The target is the N-terminal MTTase domain of tRNA-2-methylthio-N(6)-dimethylallyladenosine synthase from Protochlamydia amoebophila. Its binding site is a short strand flanked by helices and loops, with hydrophobic side chains lying among polar and charged ones.

Target sequence: KKFFVKTYGCQMNELDSEIMIGQLENRGLTRSHDENDADLLIFNTCSIRDLAERKVMGKLGKLGLTKQSQAIIGVTGCMANAKKDSLFQKLPHIDFVLGTNNIHDLNHVLDEVLA

Starting binder, a 126-residue nanobody: QVQLVESGGGLVQAGGSLRLSCAVSGRTRGLLAMGWFRQAPGKEREFVATIYAVGDITLYADSVKGRFTISRDTAKNMVFLQMNSLKIEDTALYYCAVSQLYDPDRLPTEDDYDYWGQGTQVTVSS

Co-folded model of the target and the binder:
């Protein structure tokens, strides 16, 4: 199956994304650079406002209802560490959130989400 | 949409025990943290205990360590809080809460939890 990773923000987030990509490839997934062609989508960002302003999650929700409704969507990075308004209530298509200090646990989290 | 129903509250004498249960239903995929909070009259809601789906890692507030035990039954989507050696200050409305956030390196706050039950009353008398 295929995965898509989109990284926003600083150089630290790029390193975290490289770590997660390695974990997903070791799990047997193939990277896609097209979010519409992936079974797992990960958005690595420091800012929930950035996601909202880019309207990325709304577009993915609409595409999920027509073609990619089975895709697993995760958000990683600094967003999990800042006090957030009800992220899941505003972006109900997100399946999990992984804190900055826990990116090495990605495959364990996926095991639980997929069970 | 996730529904949480707590049960097991009641009146108990100091030193006694109660077991709280929380049934979780609805969209349960991605629920990675399940926990208990409590609110005494006139106070803010405070963290009691949480269990994480990954590794069954548990965290407790200092005030309940050694007396309370959180556990879960994954097959039944149930979360439990065994409360022993109850004290008058444990009197509160106890809420079950769940989250899709996996961050076991710090104690949770209520902002980390998105779905909440209506609560079950625990009253400890002397």
């Amino acid at each position: 199956k295929k995965f898509f990773v989109k990284t926003y923000g600083c150089q630290m987030n790029e390193l975290d994304s490289e770590i997660m990509i390695g974990q997903l490839e070791n799990r047997g997934l193939t990277r896609s650079h097209d979010e519409n062609d992936a079974d797992l989508l990960i958005f690595n960002t420091c800012s929930i406002r950035d996601l909202a302003e880019r309207k990325v999650m709304g577009k993915l929700g609409k595409l999920g209802l027509t073609k990619q409704s089975q895709a697993i969507i995760g958000v990683t990075g600094c967003m999990a560490n800042a006090k957030k308004d009800s992220l899941f209530q505003k972006l109900p298509h997100i399946d999990f959130v992984l804190g900055t200090n826990n990116i090495h646990d990605l495959n364990h989290v996926l095991d639980e989400v997929l069970a | 949409q996730v529904q949480l129903v707590e049960s097991g509250g009641g009146l108990v004498q100091a030193g006694g025990s109660l077991r709280l249960s929380c049934a979780v239903s609805g969209r349960t995929r991605g629920l990675l943290a399940m926990g208990w909070f409590r609110q005494a009259p006139g106070k803010e809601r405070e963290f009691v205990a949480t269990i994480y789906a990954v590794g069954d890692i548990t965290l407790y507030a200092d005030s309940v360590k050694g007396r309370f035990t959180i556990s879960r039954d994954t097959a039944k989507n149930m979360v439990f809080l065994q409360m022993n050696s109850l004290k008058i200050e444990d009197t509160a409305l106890y809420y079950c809460a769940v989250s899709q956030l996996y961050d076991p390196d710090r104690l949770p706050t209520e902002d980390d939890y998105d779905y909440w039950g209506q609560g079950t009353q625990v009253t400890v008398s002397s």

Numbering runs sequentially along each chain and follows no antibody scheme. The target's strand spans F96 to L98, with helical residues such as K84, F88, V109 and E112 nearby. Both chains have a D105, so its owner matters.

Every structure and binding effect described here is predicted by computation, and none is measured. Each mutant is made from the best design so far, called the working design, and compared with it.

## R29W

R29, in the binder's CDR1, rests against target I72 and V113 and forms a salt bridge with target D95. What happens when it becomes tryptophan?

Predicted binding is greatly reduced, and the nanobody can no longer be placed reliably. Tryptophan has plenty of hydrophobic surface but no charge, so the lost salt bridge may be the cause.

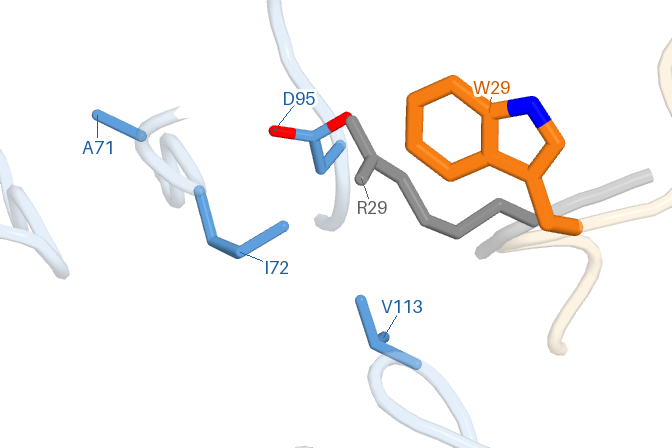
Binder R29W, with the old side chain in gray, the new one in orange, and target A71, I72, D95 and V113 in blue. Throughout, dashed lines are the polar contacts of just the one model drawn; the text counts only contacts that most of the models share.

## R29G

What if the same arginine, with its contacts to target I72, D95 and V113, becomes glycine?

This mutant is far less likely to bind, by the model, and has no dependable pose. Both replacements remove a long, positive side chain, which suggests that arginine's charge and reach matter here.

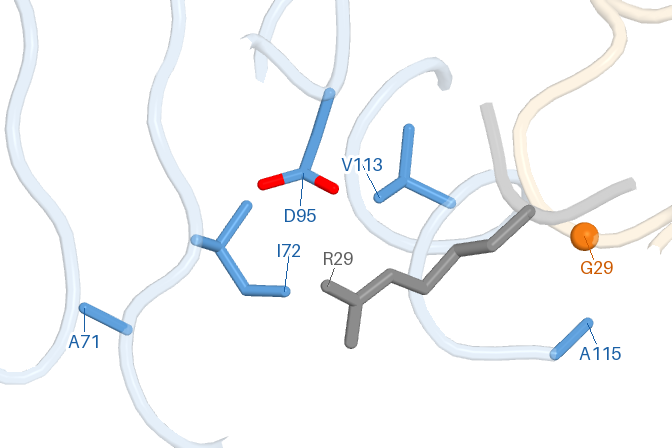
Binder R29G with target A71, I72, D95, V113 and A115.

## L101F

In CDR3, binder L101 lies against target V97. How does phenylalanine fare there?

The modelled interaction gets much weaker, and no convincing complex emerges. Both side chains are hydrophobic, so a flat ring may suit this spot less well than branched leucine.

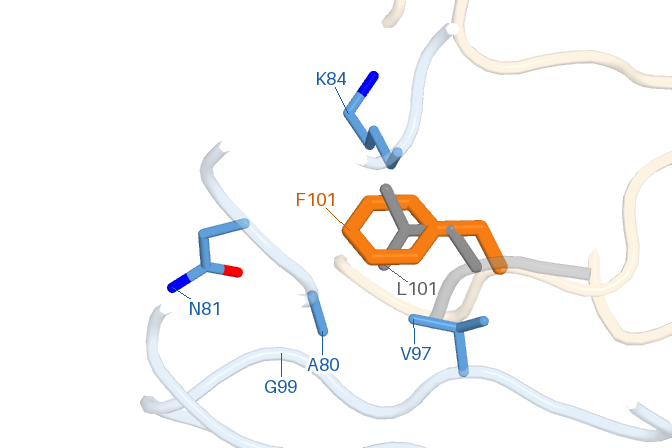
Binder L101F with target A80, N81, K84, V97 and G99.

## D103Q

Binder D103, also in CDR3, only grazes target N81 and N102. Does a change to glutamine matter?

It does: predicted binding is improved, and D103Q joins the working design. Q103 merely brushes target G99 and N102, but binder D105 gains a hydrogen bond to target N101. Removing a negative charge may help this part of the loop settle.

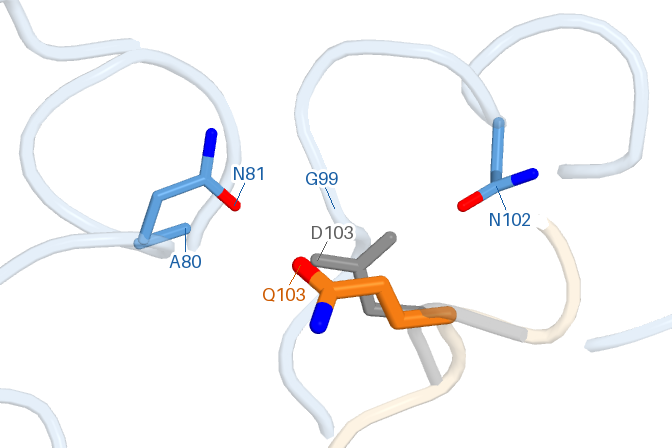
Binder D103Q with target A80, N81, G99 and N102.

## D105Y and Y113F

Binder D105 now bonds to target N101, while binder Y113, later in CDR3, lightly touches target D85. What follows from D105Y and Y113F together?

The mutant is predicted to bind far more weakly, and its placement is uncertain. A bulky tyrosine could disrupt the bond to target N101, though the mutations cannot be judged separately.

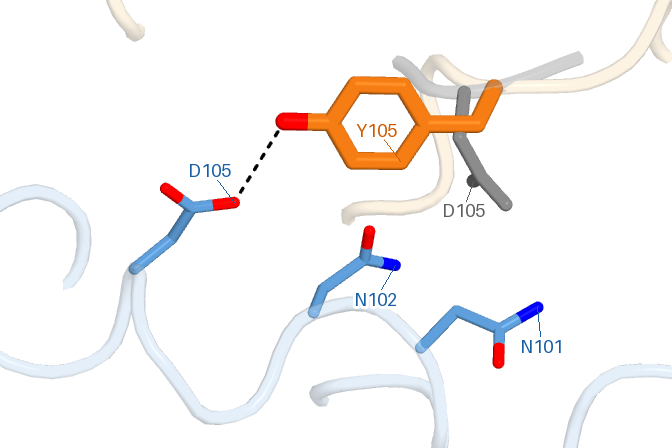
Binder D105Y with target N101, N102 and D105.

## L32G and Y102F

Binder L32, in CDR1, leans on target V109 and E112. In CDR3, binder Y102 forms backbone hydrogen bonds with target V97 and G99, nestles among target L98, N102, D105 and V109, and hydrogen-bonds to that D105. What do L32G and Y102F do?

They sharply reduce predicted binding and leave no trustworthy pose. Glycine removes a hydrophobic side chain and phenylalanine lacks tyrosine's hydroxyl, so either loss could be responsible.

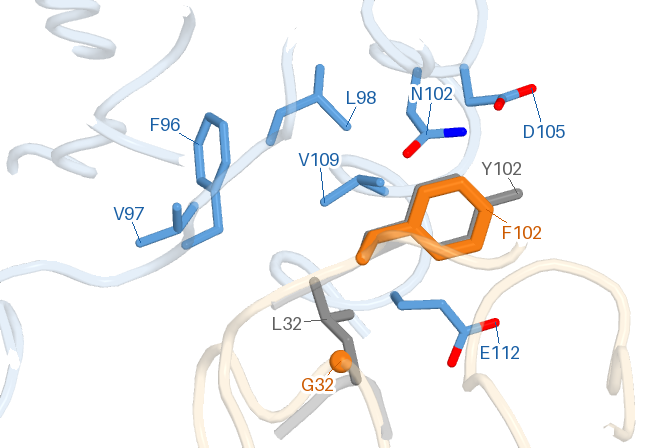
Binder Y102F and L32G with target F96, V97, L98, N102, D105, V109 and E112.

## V54L and Y102N

Binder V54, in CDR2, meets target H108 and V109, and binder Y102 sits between that helix and the strand. How does V54L with Y102N compare?

By the model, binding is much less likely, with no settled arrangement of the chains. Asparagine may leave the ring's space unfilled, or the longer leucine may crowd the helix.

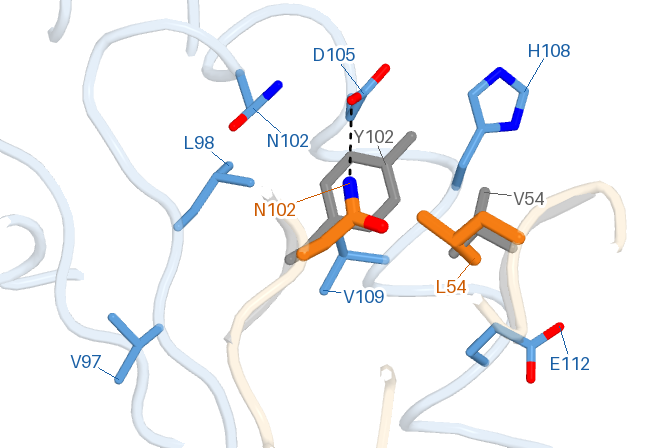
Binder Y102N and V54L with target V97, L98, N102, D105, H108, V109 and E112.

## L101W

In the working design, binder L101 touches target K84 as well as V97. What does tryptophan do here?

The modelled interaction gets weaker. W101 keeps target V97 and trades K84 for A80, while binder R29 gains a hydrogen bond to the backbone of target A71. Leucine's shape seems preferable to either ring. Size alone is a poor explanation, since the smaller phenylalanine costs more, albeit in an earlier design.

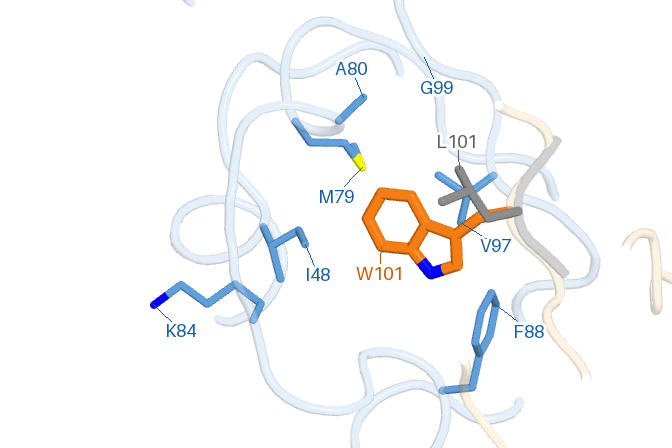
Binder L101W with target I48, M79, A80, K84, F88, V97 and G99.

## D105L

Binder D105 hydrogen-bonds to target N101. What happens with leucine, which is similar in shape but nonpolar?

Predicted binding falls steeply. L105 only skims target N101 and N102. Binder L101 also loses target K84, and binder Y102 loses its hydrogen bond to target D105. The binder's aspartate may therefore help hold the surrounding loop in position.

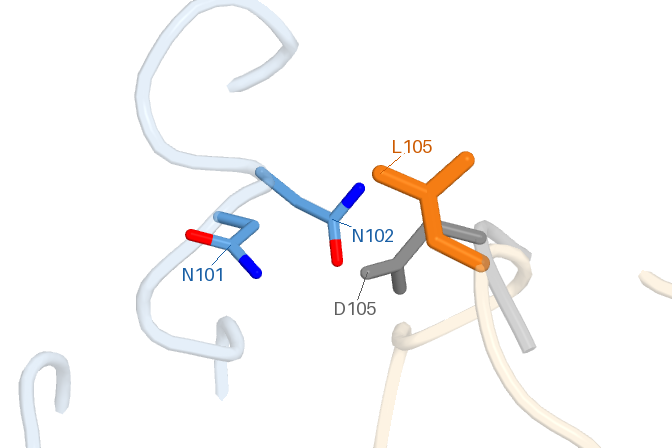
Binder D105L with target N101 and N102.

## Y102H and D114I

Binder Y102 lies along the target strand and bonds to target D105. Binder D114, late in CDR3, contacts target F88 and sits close to the likewise negative target D85. What comes of Y102H with D114I?

The pair is predicted to bind more tightly, and both mutations are carried forward. H102 keeps all the tyrosine's contacts, including the bond to target D105. I114 stays on target F88 without the charge repulsion, a plausible source of the gain, although neither mutation is tested alone. Binder Q100 now rests on target D95 but gives up hydrogen bonds to the target backbone at I94 and D95, as binder R27 does at target P92.

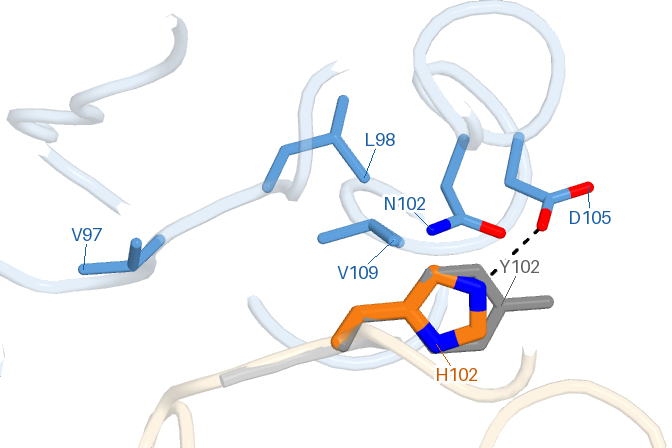
Binder Y102H with target V97, L98, N102, D105 and V109.

## Q100K and P104V

In CDR3, binder Q100 touches target F88 and D95 and pairs with target V97 through the backbone. Binder P104 sits against target N102. How do Q100K and P104V change things?

The modelled interaction gets stronger, so both enter the working design. K100 retains the glutamine's contacts, and the backbone of V104 hydrogen-bonds to target N102. Binder Q103 settles against target G99, while target K84 gains a backbone bond with binder D111 and a contact with binder I114.

Replacing proline frees a backbone NH and may relax the loop. Lysine could complement the acidic target D95, though no salt bridge appears. The credit cannot be divided.

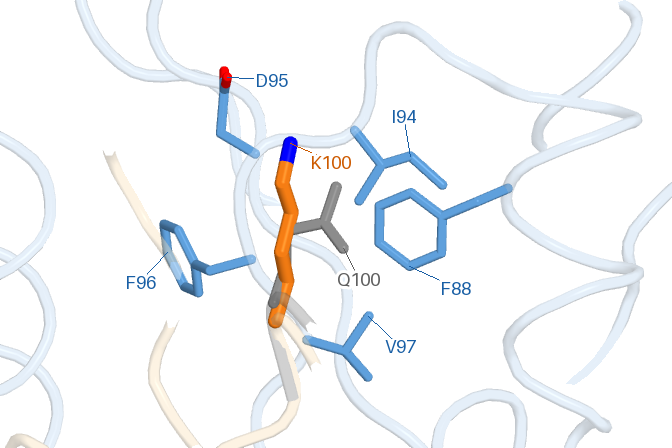
Binder Q100K with target F88, I94, D95, F96 and V97.

## A53R and H102N

Binder A53, in CDR2, abuts target E112, and binder H102 sits among target L98, N102, D105 and V109. What is the effect of A53R with H102N?

The mutant is far less likely to bind, by the model, which finds no reliable pose. Arginine could in principle pair with target E112 but may be too large here, and asparagine may fill the histidine's place poorly.

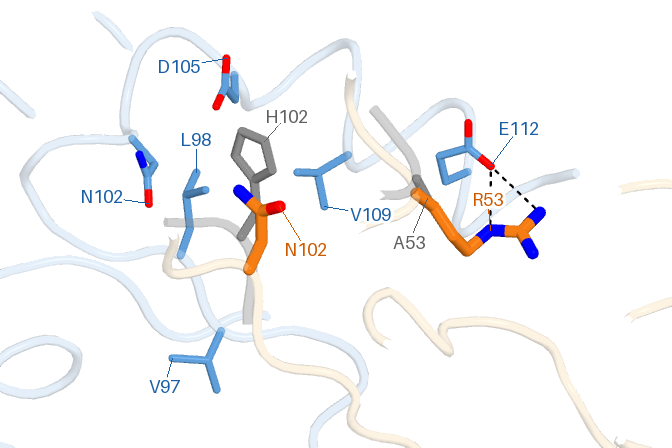
Binder H102N and A53R with target V97, L98, N102, D105, V109 and E112.

## L32G

Binder L32 still lies against target V109 and E112. What does glycine do on its own?

Predicted binding is much reduced, and the complex becomes uncertain. Leucine probably supplies needed packing against the helix, and glycine may also loosen CDR1. This could account for the earlier result with L32G and Y102F, so the effect of Y102F remains unknown.

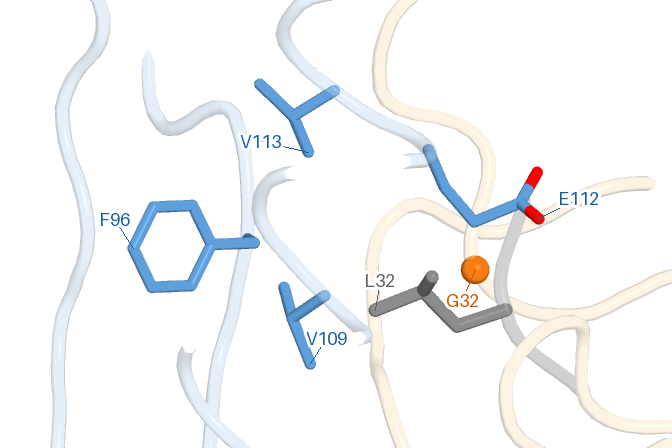
Binder L32G with target F96, V109, E112 and V113.

## K100P and D105T

Binder K100 contacts target F88, D95 and the backbone of V97, while binder D105 touches and hydrogen-bonds to target N101. How do K100P and D105T fare?

This mutant is predicted to bind more weakly. P100 keeps target F88 and the V97 backbone bond but loses D95, and T105 makes no lasting contact. Binder D111 also lets go of target K83 and K84. Either mutation might shift CDR3 enough to cause this.

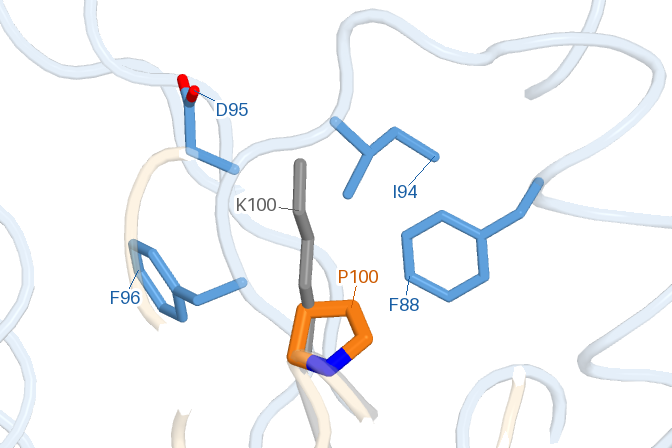
Binder K100P with target F88, I94, D95 and F96.

## G30D and Y113F

Binder G30, in CDR1, just reaches target D95 and V113, and binder Y113 grazes target K84 and D85. What happens with G30D and Y113F?

The modelled interaction gets far weaker. D30 meets target V113 but brings a negative charge near target D95, while F113 only brushes target D85. Binder K100 gains a hydrogen bond to the backbone of target I94, but binder Q103 and I114 lose target G99 and K84, respectively. Repulsion is a likely cause, though Y113F may contribute.

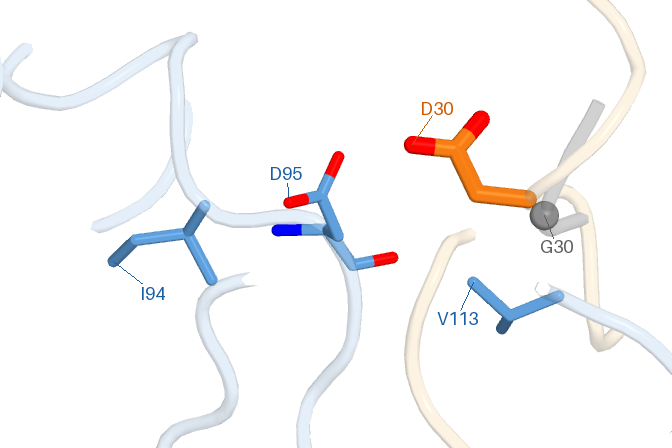
Binder G30D with target I94, D95 and V113.

## H102K and D111Y

Binder H102 bonds to the target strand and target D105. Binder D111, in CDR3, touches target K83 and shares a backbone bond with target K84. What do H102K and D111Y bring?

Binding becomes much less likely, by the model, and no clear pose remains. Lysine's charge might suit target D105, but a flexible chain may not replace a ring. Tyrosine could also disturb the loop beside target K83.

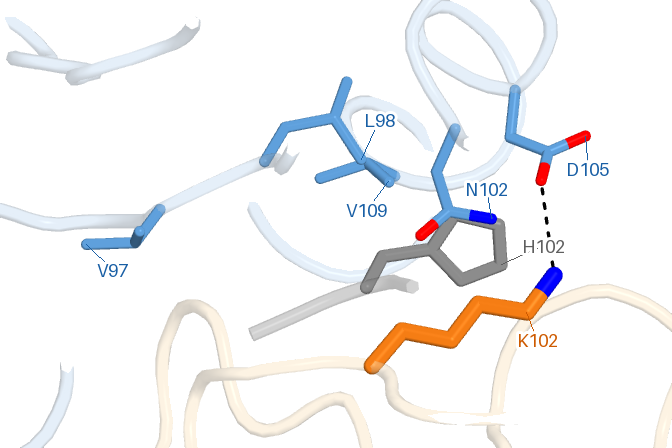
Binder H102K with target V97, L98, N102, D105 and V109.

## A53N

Binder A53 sits against target E112. How does the larger, polar asparagine compare?

Predicted binding is reduced, so alanine stays. N53 still contacts target E112, and binder K100 gains a hydrogen bond to the backbone of target I94. These contacts do not explain the decline.

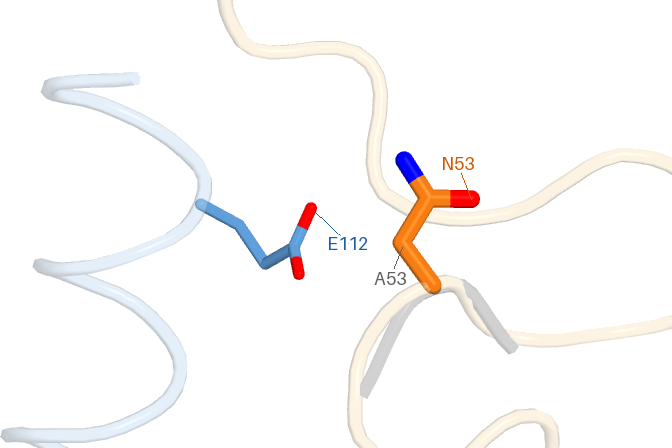
Binder A53N with target E112.

## The final design and what the target wants

The best design carries Q100K, Y102H, D103Q, P104V and D114I, all in CDR3. It is predicted to bind far more tightly than the starting nanobody, and its interface is modelled with confidence.

Final sequence: QVQLVESGGGLVQAGGSLRLSCAVSGRTRGLLAMGWFRQAPGKEREFVATIYAVGDITLYADSVKGRFTISRDTAKNMVFLQMNSLKIEDTALYYCAVSKLHQVDRLPTEDDYIYWGQGTQVTVSS

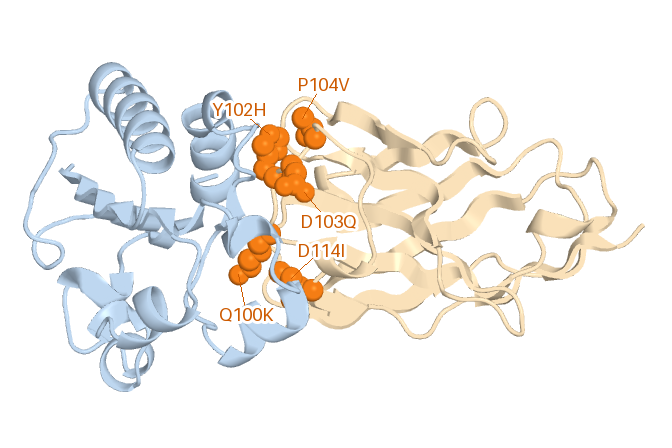
The whole final complex, with the target in pale blue, the binder in pale orange and side chains that differ from the start as orange spheres.

The predictions favor a CDR3 that lies along the target strand, with binder positions 100 and 102 making backbone hydrogen bonds to target V97 and G99. They favor leucine at binder 101 and a ring able to hydrogen-bond, histidine or tyrosine, at 102, although every change at 102 comes with a second mutation. Further along the binder, they prefer neutral glutamine at 103 and aspartate at 105, facing target N101. Lysine at binder 100, valine at 104 and isoleucine at 114, beside target F88, are each favored as part of a pair. In the final model, binder D111 bonds to the backbone of target K84, and binder D112 forms a salt bridge with that lysine.

Against the target helix bearing H108, V109 and E112, the predictions favor the binder's nonpolar L32, small A53 and V54. Binder R29 matters in the starting design and is worth keeping, although it is not among the final model's main contacts.

On the binder, the predictions argue against aromatic rings at 101, glycine at 32, leucine at 105 and larger residues at 53. Less directly, they also warn against placing acidic side chains next to target D85 or D95.